Target, an MBL fold metallo-hydrolase from Pseudomonadota: MTGPGTNTYLLGNEQVAVLDPGPAIPEHIEAIIAAGAGRIRWIVCTHTHPDHSPAWQAVAEATGAEVLGALPADDRFQDDTFQPTTELSHDYLLETPEFRLRALHTPGHVSNHFCFLLEEEGMLFAGDHIMKGSTVVIVPPGGDMKAYIESLQLLLDYPLQNIAPGHGEVIDDPRAEVAHLVEHRLRRERKVVAGLTQLGRAHADALVKVVYDDVDEDRHEWAKLSMAAHLIKLQQEQQARQHPDESWELEEDGAS

Starting nanobody, numbered sequentially along the chain: QVQLQESGGGLVMTGGSLRLSCAVSGRTVSDLSMAWFRQAPGKEREFVSGMLAFGDFTYSADSVKDRFTISRDKTKNTVYLQMNSLKPEDTAVYYCAALDGSADPVDFGDDDFLYWGQGTQVTVSS

This is the structural model for those sequences.
């Protein structure tokens, strides 16, 4: 599946897991139930944004499927209907006669995000942790850039062959993609540090122009949101601080 | 395919109000980051106001932040721009734009997840 839609995956033959059932749209719900052909036993959610989980209830009611996922800690814009029968933790293993599906806690985009590794094939179902051809949005307060980068690096501890994202096409070189995404984020963060070094104490309006000088100015309002995630990470790491007037500056070397 | 259709433009006197609508089809409006842009004759298109997917966060250009408010209606799958205290310099074609809510708006690669409407004319007369 390509383009802007959210991917729903069906796993297994005789006993089927539905991964990310999607929005509660009647035609979509009917298509899932029909494709499962009476064999759906599990519904598995990477996270609870409105385009990933809400069909869970209708599918579970129609099939009696067990519902696996995690509740959001603190994000108001979530599927408030979501009620897992099994709340996931890192390394939870769904083991069936046909497959082994391992849940990996990957916060960053949102705090309750999980990827799922289909161990027999090395296929990682990445939800909104990884997309082909773009980076996922990481915007405070729901998004956490430090957690995101750490979660990407965690994936390198697992034997990945392919990535099936929540949006877009399958990724055939997962280790290269993870390395690329980590370096991309760290490169942008180095530009934040360089921008603060150049400007000293700066507001986001001035800082974004030097940090995102490779991006058209009509995108800079959006870029300030991503830049805020980097600044918060730098603050968490005691490398930068925000003043009461919302300007930012680097911490002095005395803190290092 | 995502399609955006603006409406609600027209002629209004200085100090008046208008509400623009952007009807979204092909996707649920909650899954999109939405923005309004405007372009006056002979000028570059400029950002007006935006709203992230998956949250209540909105942001506006300084020139309009006290006068314009973006909102969405999930039931009608529509985004609005409420424009108050209109000035002649607000005269422009107003465009609705959308981005996949999961995509980083600044790091598309060759990504064309950004969708545009056809525009609606707003004219503010003195």
């Amino acid at each position: 599946m390509t383009g802007p839609g959210t991917n729903t995956y069906l796993l297994g033959n005789e006993q089927v897991a539905v991964l990310d059932p999607g929005p509660a749209i009647p035609e979509h719900i009917e298509a899932i139930i029909a494709a499962g052909a009476g064999r759906i036993r599990w519904i598995v959610c990477t996270h609870t944004h409105p385009d990933h989980s809400p069909a869970w209830q209708a599918v579970a009611e129609a099939t009696g499927a067990e519902v696996l996922g995690a509740l959001p800690a603190d994000d108001r814009f979530q599927d408030d209907t979501f009620q897992p029968t099994t709340e996931l933790s890192h390394d939870y293993l769904l083991e069936t006669p046909e497959f082994r599906l391992r849940a990996l806690h990957t916060p960053g985009h949102v705090s309750n995000h999980f990827c799922f590794l289909l161990e027999e094939e090395g296929m990682l179902f990445a939800g909104d942790h990884i997309m082909k051809g773009s980076t996922v949005v990481i915007v405070p307060p729901g998004g956490d850039m430090k957690a995101y980068i750490e979660s990407l690096q965690l994936l390198l501890d697992y034997p990945l062959q392919n990535i099936a994202p929540g949006h877009g096409e399958v990724i055939d070189d997962p280790r290269a993609e993870v390395a690329h995404l980590v370096e991309h984020r760290l490169r942008r963060e180095r530009k934040v540090v360089a921008g603060l070094t150049q400007l000293g104490r700066a507001h986001a309006d001035a800082l974004v122009k030097v940090v995102y000088d490779d991006v058209d100015e009509d995108r800079h309002e959006w870029a300030k949101l991503s830049m805020a995630a980097h600044l918060i990470k730098l603050q968490q790491e005691q490398q930068a601080r925000q003043h009461p007037d919302e300007s930012w500056e680097l911490e002095e070397d005395g803190a290092s | 395919q995502v399609q955006l259709q603006e409406s609600g433009g027209g002629l209004v006197m200085t100090g008046g109000s208008l509400r623009l609508s952007c009807a979204v089809s092909g996707r649920t409006v909650s899954d999109l980051s939405m923005a309004w842009f405007r372009q006056a004759p002979g000028k570059e298109r400029e950002f007006v106001s935006g709203m992230l997917a998956f949250g209540d966060f909105t942001y506006s250009a300084d020139s309009v932040k006290d006068r314009f408010t973006i909102s969405r209606d999930k039931t009608k799958n529509t985004v609005y721009l409420q424009m108050n205290s209109l000035k002649p310099e607000d005269t422009a074609v107003y465009y609705c734009a959308a981005l996949d809510g999961s995509a980083d708006p600044v790091d598309f690669g060759d990504d064309d997840f950004l969708y545009w409407g056809q525009g609606t004319q707003v004219t503010v007369s003195s």

All structures and effects described here were predicted by computation, and none was checked by experiment.

## Candidate 1: F54T

F54T in CDR2 left predicted binding about the same. The binder's Phe54 had rested against the target's His49, Pro50 and Asp51, whereas the smaller threonine only grazed target His49 and Phe77. A new contact between binder Phe57 and target Val139 may have compensated. The starting design remained the current lead.

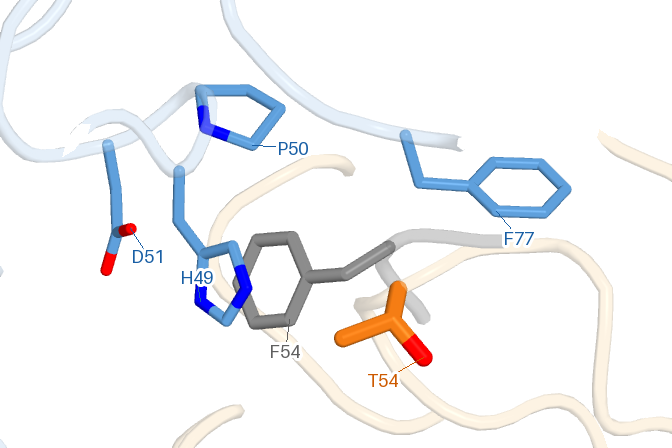
F54T near target His49, Pro50, Asp51 and Phe77, with the old side chain gray, the new one orange and target residues blue. Only one of the repeated predictions is pictured each time, with dashes for its possible hydrogen bonds; the text follows the consensus of the predictions, so the two can differ.

## Candidate 2: D104V

With D104V in CDR3, the nanobody was predicted to bind far worse. Asp104 had lain against target Thr135, sharing a backbone hydrogen bond with it, and formed a salt bridge with target Arg185. The variant had no reliable placement, so the cause was uncertain, but valine's lack of a polar side chain was a plausible one.

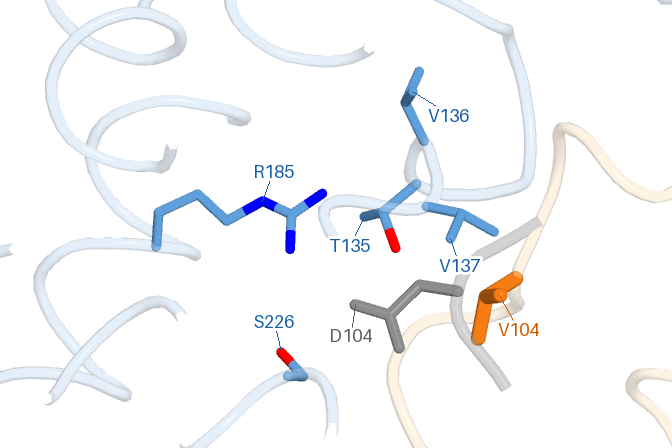
D104V beside target Thr135, Val137, Arg185 and Ser226.

## Candidate 3: D56Q and D104W

Combining D56Q in CDR2 with D104W in CDR3 was expected to hurt greatly. The pair removed the charges behind the binder's salt bridges from Asp56 to target Arg76 and from Asp104 to target Arg185. No dependable complex emerged, and the effects of the edits could not be separated.

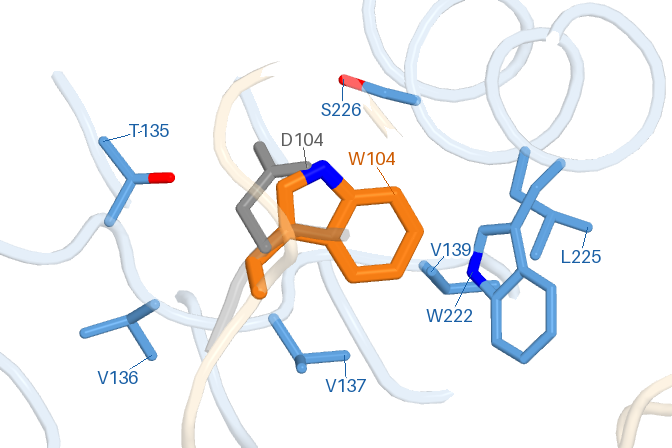
D104W among target Thr135, Val137, Trp222 and Leu225.

## Candidate 4: A103V and D104L

The CDR3 edits A103V and D104L gave much worse predicted binding. Ala103 had brushed target Met131, Ser134, Thr135 and Val137. The binding geometry became uncertain. Crowding by valine was possible, although leucine also repeated the earlier loss of the Asp104 carboxylate.

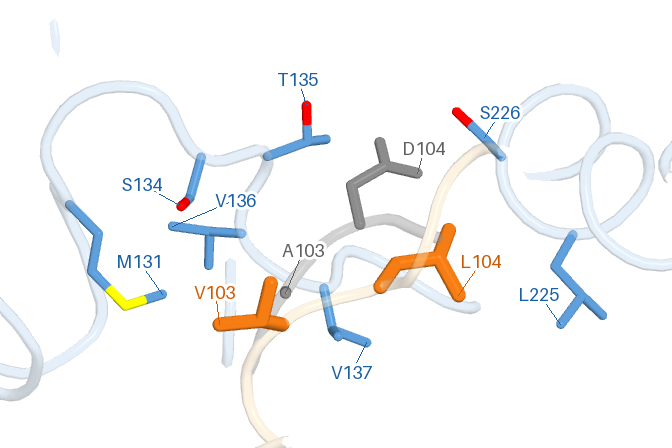
A103V and D104L near target Met131, Ser134, Thr135 and Val137.

## Candidate 5: F108Y

F108Y in CDR3 was expected to make little difference. Phe108 had skimmed target Gly133, Ser134 and Arg219, while tyrosine settled against Ser134. Its hydroxyl gained no hydrogen bond to the target, which may explain why closer contact brought no advantage. The edit was not kept.

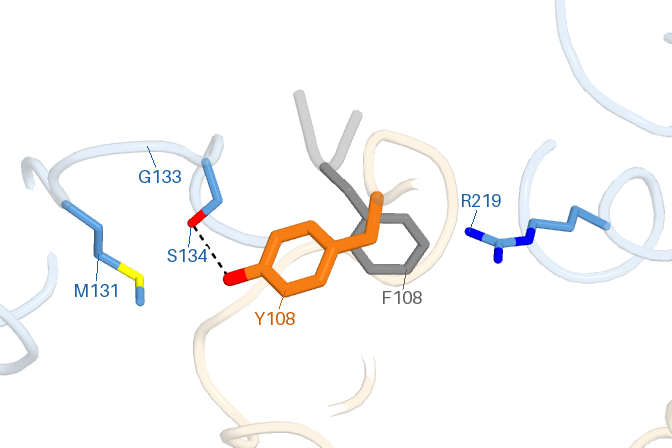
F108Y beside target Gly133, Ser134 and Arg219.

## Candidate 6: L52Y and V106D

A candidate carrying L52Y in CDR2 and V106D in CDR3 was predicted to bind far worse, and could not be positioned with confidence. Binder Leu52 had touched target Val139, and binder Val106 had nestled among target Tyr212, Val215 and Ala223. A charge in that nonpolar patch was probably costly, but the bulkier tyrosine could also have contributed.

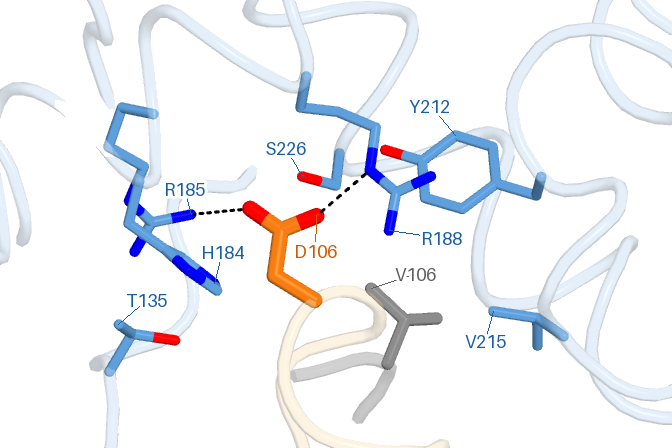
V106D with target Arg185, Arg188, Tyr212 and Val215.

## Candidate 7: D104E and P105I

Together, D104E and P105I in CDR3 were expected to hurt. Glutamate preserved the charge of Asp104 but lengthened its reach, and isoleucine replaced a proline that had leaned on target Trp222. No trustworthy arrangement was found. Retaining charge and hydrophobicity appeared insufficient, perhaps because the loop's shape also mattered.

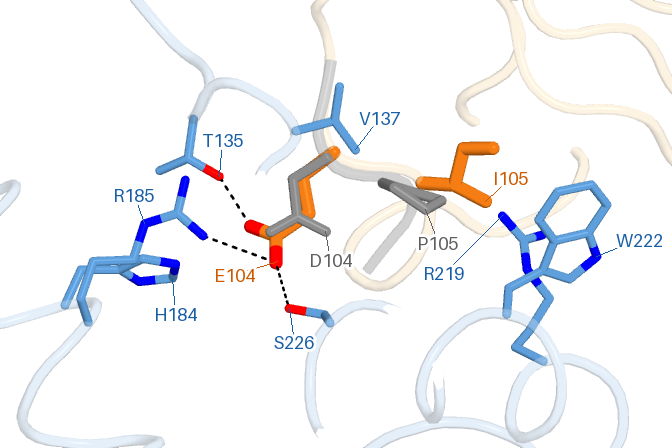
D104E and P105I near target Thr135, Arg185 and Trp222.

## Candidate 8: V106P

Predicted binding became far worse with V106P in CDR3. Valine's fit against target Tyr212, Val215 and Ala223 gave way to an ill-defined complex. Proline is also nonpolar, but it restricts the backbone and lacks an amide hydrogen, so directly after binder Pro105 it may have distorted the loop.

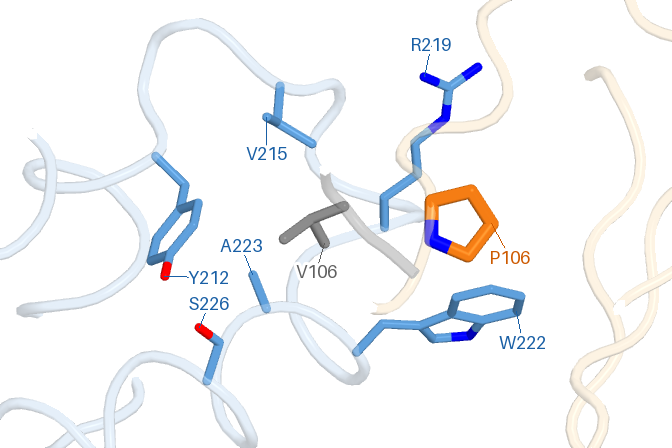
V106P among target Tyr212, Val215 and Ala223.

## Candidate 9: S30D and S102R

With S30D in CDR1 and S102R in CDR3, predicted binding was essentially unchanged. Asp30 reached target Phe77, where serine had made no lasting contact. Ser102 had hydrogen-bonded to target Asp128, His167 and the Val137 backbone. Arginine kept the bonds to His167 and Val137 and formed salt bridges with target Asp51 and Asp128. Despite this charge matching, the pair offered no net gain and was set aside.

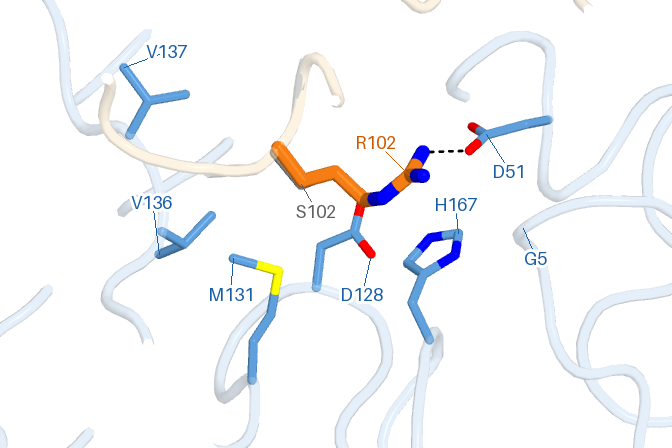
S102R with target Asp51, Asp128, Val137 and His167.

## Candidate 10: A35V

A35V in CDR1 was expected neither to help nor to hurt. Alanine and valine both met target Trp222, so the extra methyl groups apparently added little. Elsewhere, binder Val106 gained contact with Trp222, and binder Phe54 traded target Pro50 for His109. Alanine was retained.

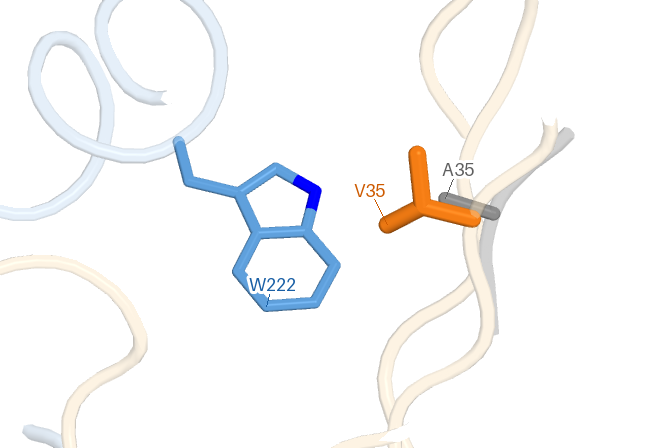
A35V next to target Trp222.

## Candidate 11: P105D

The P105D candidate, edited in CDR3, was predicted to bind much worse and had no convincing docked position. Proline had offered target Trp222 a compact nonpolar surface while stiffening the loop. Aspartate supplied neither property, and the loss of stiffness might also have mattered with the earlier isoleucine. The starting design was still the current lead.

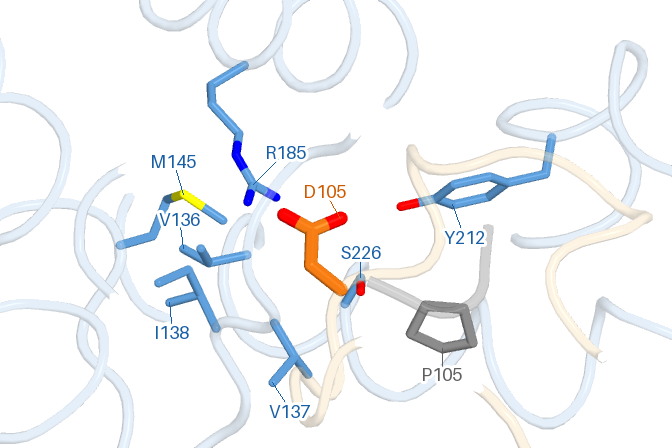
P105D, laid onto the earlier design's pose, near target Val136, Val137, Tyr212 and Ser226.

## Candidate 12: D31T and G55I

D31T in CDR1 and G55I in CDR2 were together expected to help. Binder Asp31 had pressed a negative charge against target Asp51, whereas neutral threonine lay against both Asp51 and target Pro50. Gly55 had grazed target Phe77, and isoleucine extended this light contact to Val139 and Pro140. Relieved repulsion, added nonpolar surface or both could have been responsible. This candidate became the current lead.

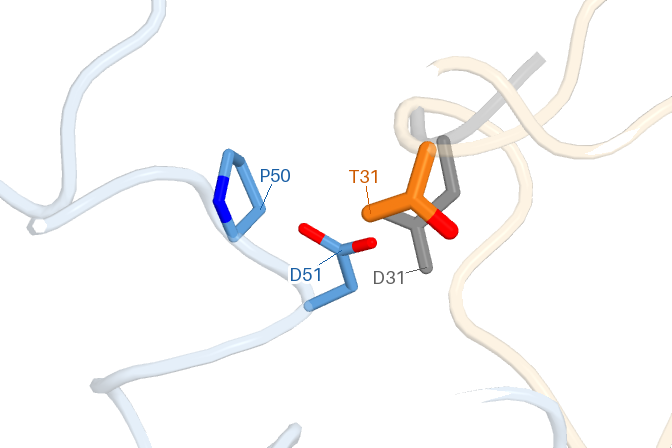
D31T beside target Pro50 and Asp51.

## Candidate 13: G50Y and S102W

Adding G50Y in CDR2 and S102W in CDR3 left predicted binding level with the current lead. Tyr50 lost glycine's faint contact with target Trp222. Trp102 lay against target His49 and Pro50, giving up serine's bonds to Asp128 and Val137. The nanobody shifted, and binder Arg27 lost the salt bridge it made to target Asp51 in the current lead. Gains and losses seemed to cancel, and neither edit was kept.

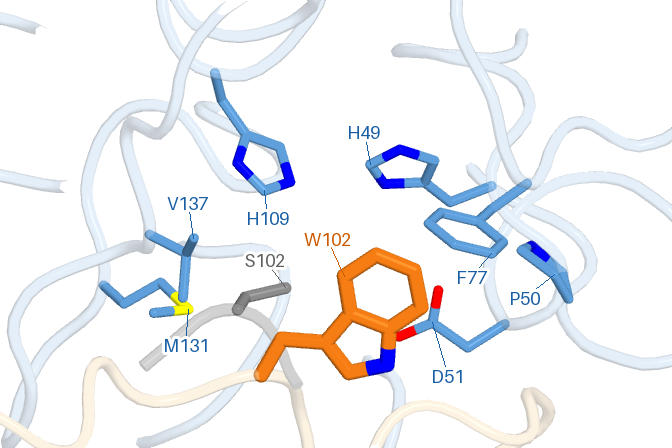
S102W near target His49, Pro50 and Val137.

## Candidate 14: S102R

S102R in CDR3, now made alone, was predicted to bind worse than the current lead. Arginine kept serine's backbone bond to target Val137, lost its hydrogen bond to Asp128, and gained a salt bridge to Asp51 and a hydrogen bond to His167. The nanobody again moved, and binder Arg27 lost its pairing with Asp51. The arginines may have competed for that partner. Candidate 9, with S30D and a different background, had shown no such penalty.

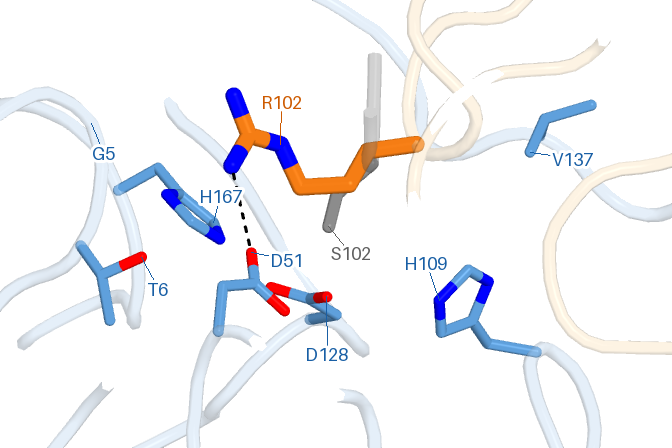
S102R with target Asp51, Asp128, Val137 and His167.

## Candidate 15: F113Y

F113Y in CDR3 was expected to help greatly. Phe113 had made no persistent target contact, and tyrosine only brushed target Trp222. Elsewhere, binder Asp107 gained a hydrogen bond to the target's Thr135 backbone, binder Ser102 lost its bond to target Asp128, and binder Asp110 came near target Asp218. These contacts did not explain so large an effect, though CDR3 may have settled differently. This candidate took over as the current lead.

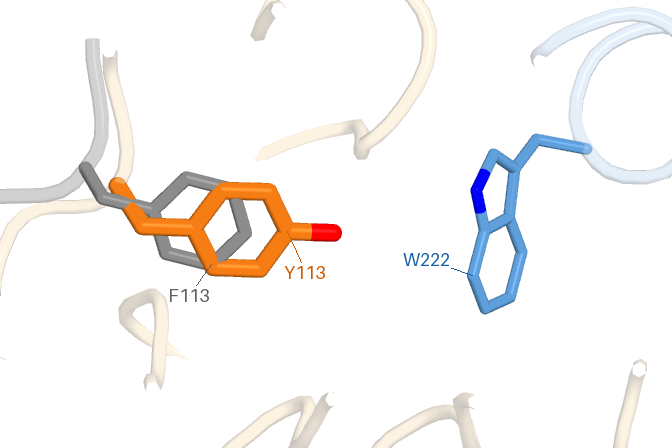
F113Y near target Trp222.

## Candidate 16: D110N

With D110N in CDR3, the nanobody was predicted to bind better. Asp110 had placed its negative charge close to target Asp218. Asparagine, similar in size but neutral, touched Asp218 only lightly and probably relieved the repulsion. Binder Arg27 also gained a hydrogen bond to the target's Pro4 backbone. The edit was carried into the current lead.

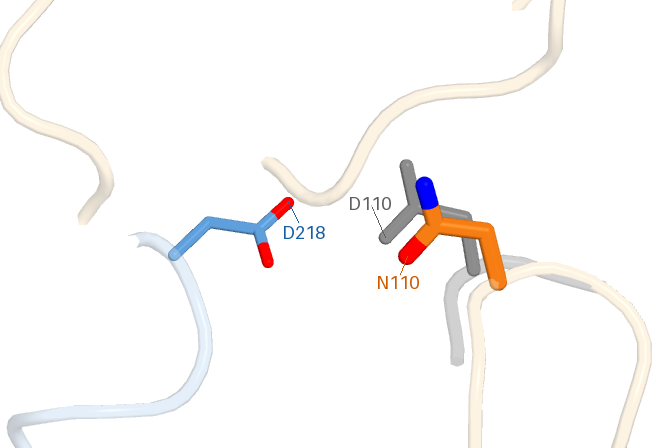
D110N beside target Asp218.

## Candidate 17: A103L

A103L in CDR3 made no appreciable difference to predicted binding. Leucine turned alanine's glancing contact with target Met131 into a firmer one, but binder Asp107 eased away from target Ser134 and Thr135, and binder Phe108 from Ser134. The gain seemed to be offset further along the loop, and alanine stayed.

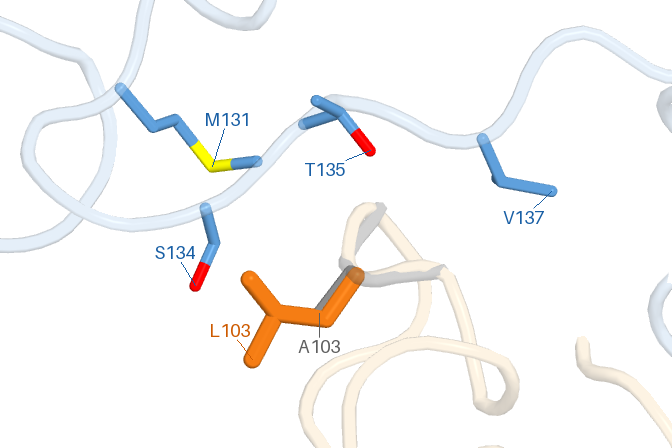
A103L among target Met131, Ser134, Thr135 and Val137.

## The final design and the target's preferences

Candidate 16 was the best overall, carrying D31T, G55I, D110N and F113Y. It was predicted to bind far better than the starting nanobody, with a confidently modelled interface.

Final sequence: QVQLQESGGGLVMTGGSLRLSCAVSGRTVSTLSMAWFRQAPGKEREFVSGMLAFIDFTYSADSVKDRFTISRDKTKNTVYLQMNSLKPEDTAVYYCAALDGSADPVDFGNDDYLYWGQGTQVTVSS

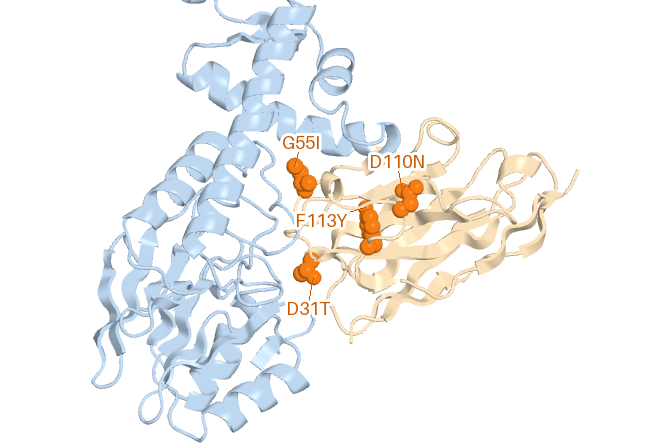
The whole final complex, with the target pale blue, the binder pale orange and side chains that differ from the start as orange spheres.

The predictions favored nonpolar and aromatic cover for the target helix around Trp222, supplied by binder Phe47, Leu52, Phe57, Tyr59 and Pro105. They also favored a CDR3 fitted closely to the target's Ser134 to Val137 loop. There, binder Ser102 and Asp104 made backbone hydrogen bonds to Val137 and Thr135, respectively, and binder Asp107 also bonded to Thr135.

Binder positions 104 to 106 appeared to need their short acid, rigid proline and small branched hydrophobe, since every candidate altering them was predicted to bind worse. In the final model, Asp104 hydrogen-bonded to target Ser226 and no longer paired with Arg185, so its value may have lain in polar fit more than in one salt bridge.

Near target Asp51 and Asp218, the predictions favored neutral polar residues over aspartate at binder positions 31 and 110, although Thr31 was tested only together with Ile55, which ended up against target Val139. Tyrosine was strongly favored at binder position 113, for reasons that remained unclear. Extra bulk at binder positions 35, 102, 103 and 108 brought no predicted gain. The changes to avoid were nonpolar replacements for Asp104, acids at 105 or 106, proline at 106, and an arginine at 102 that could compete with binder Arg27 for target Asp51.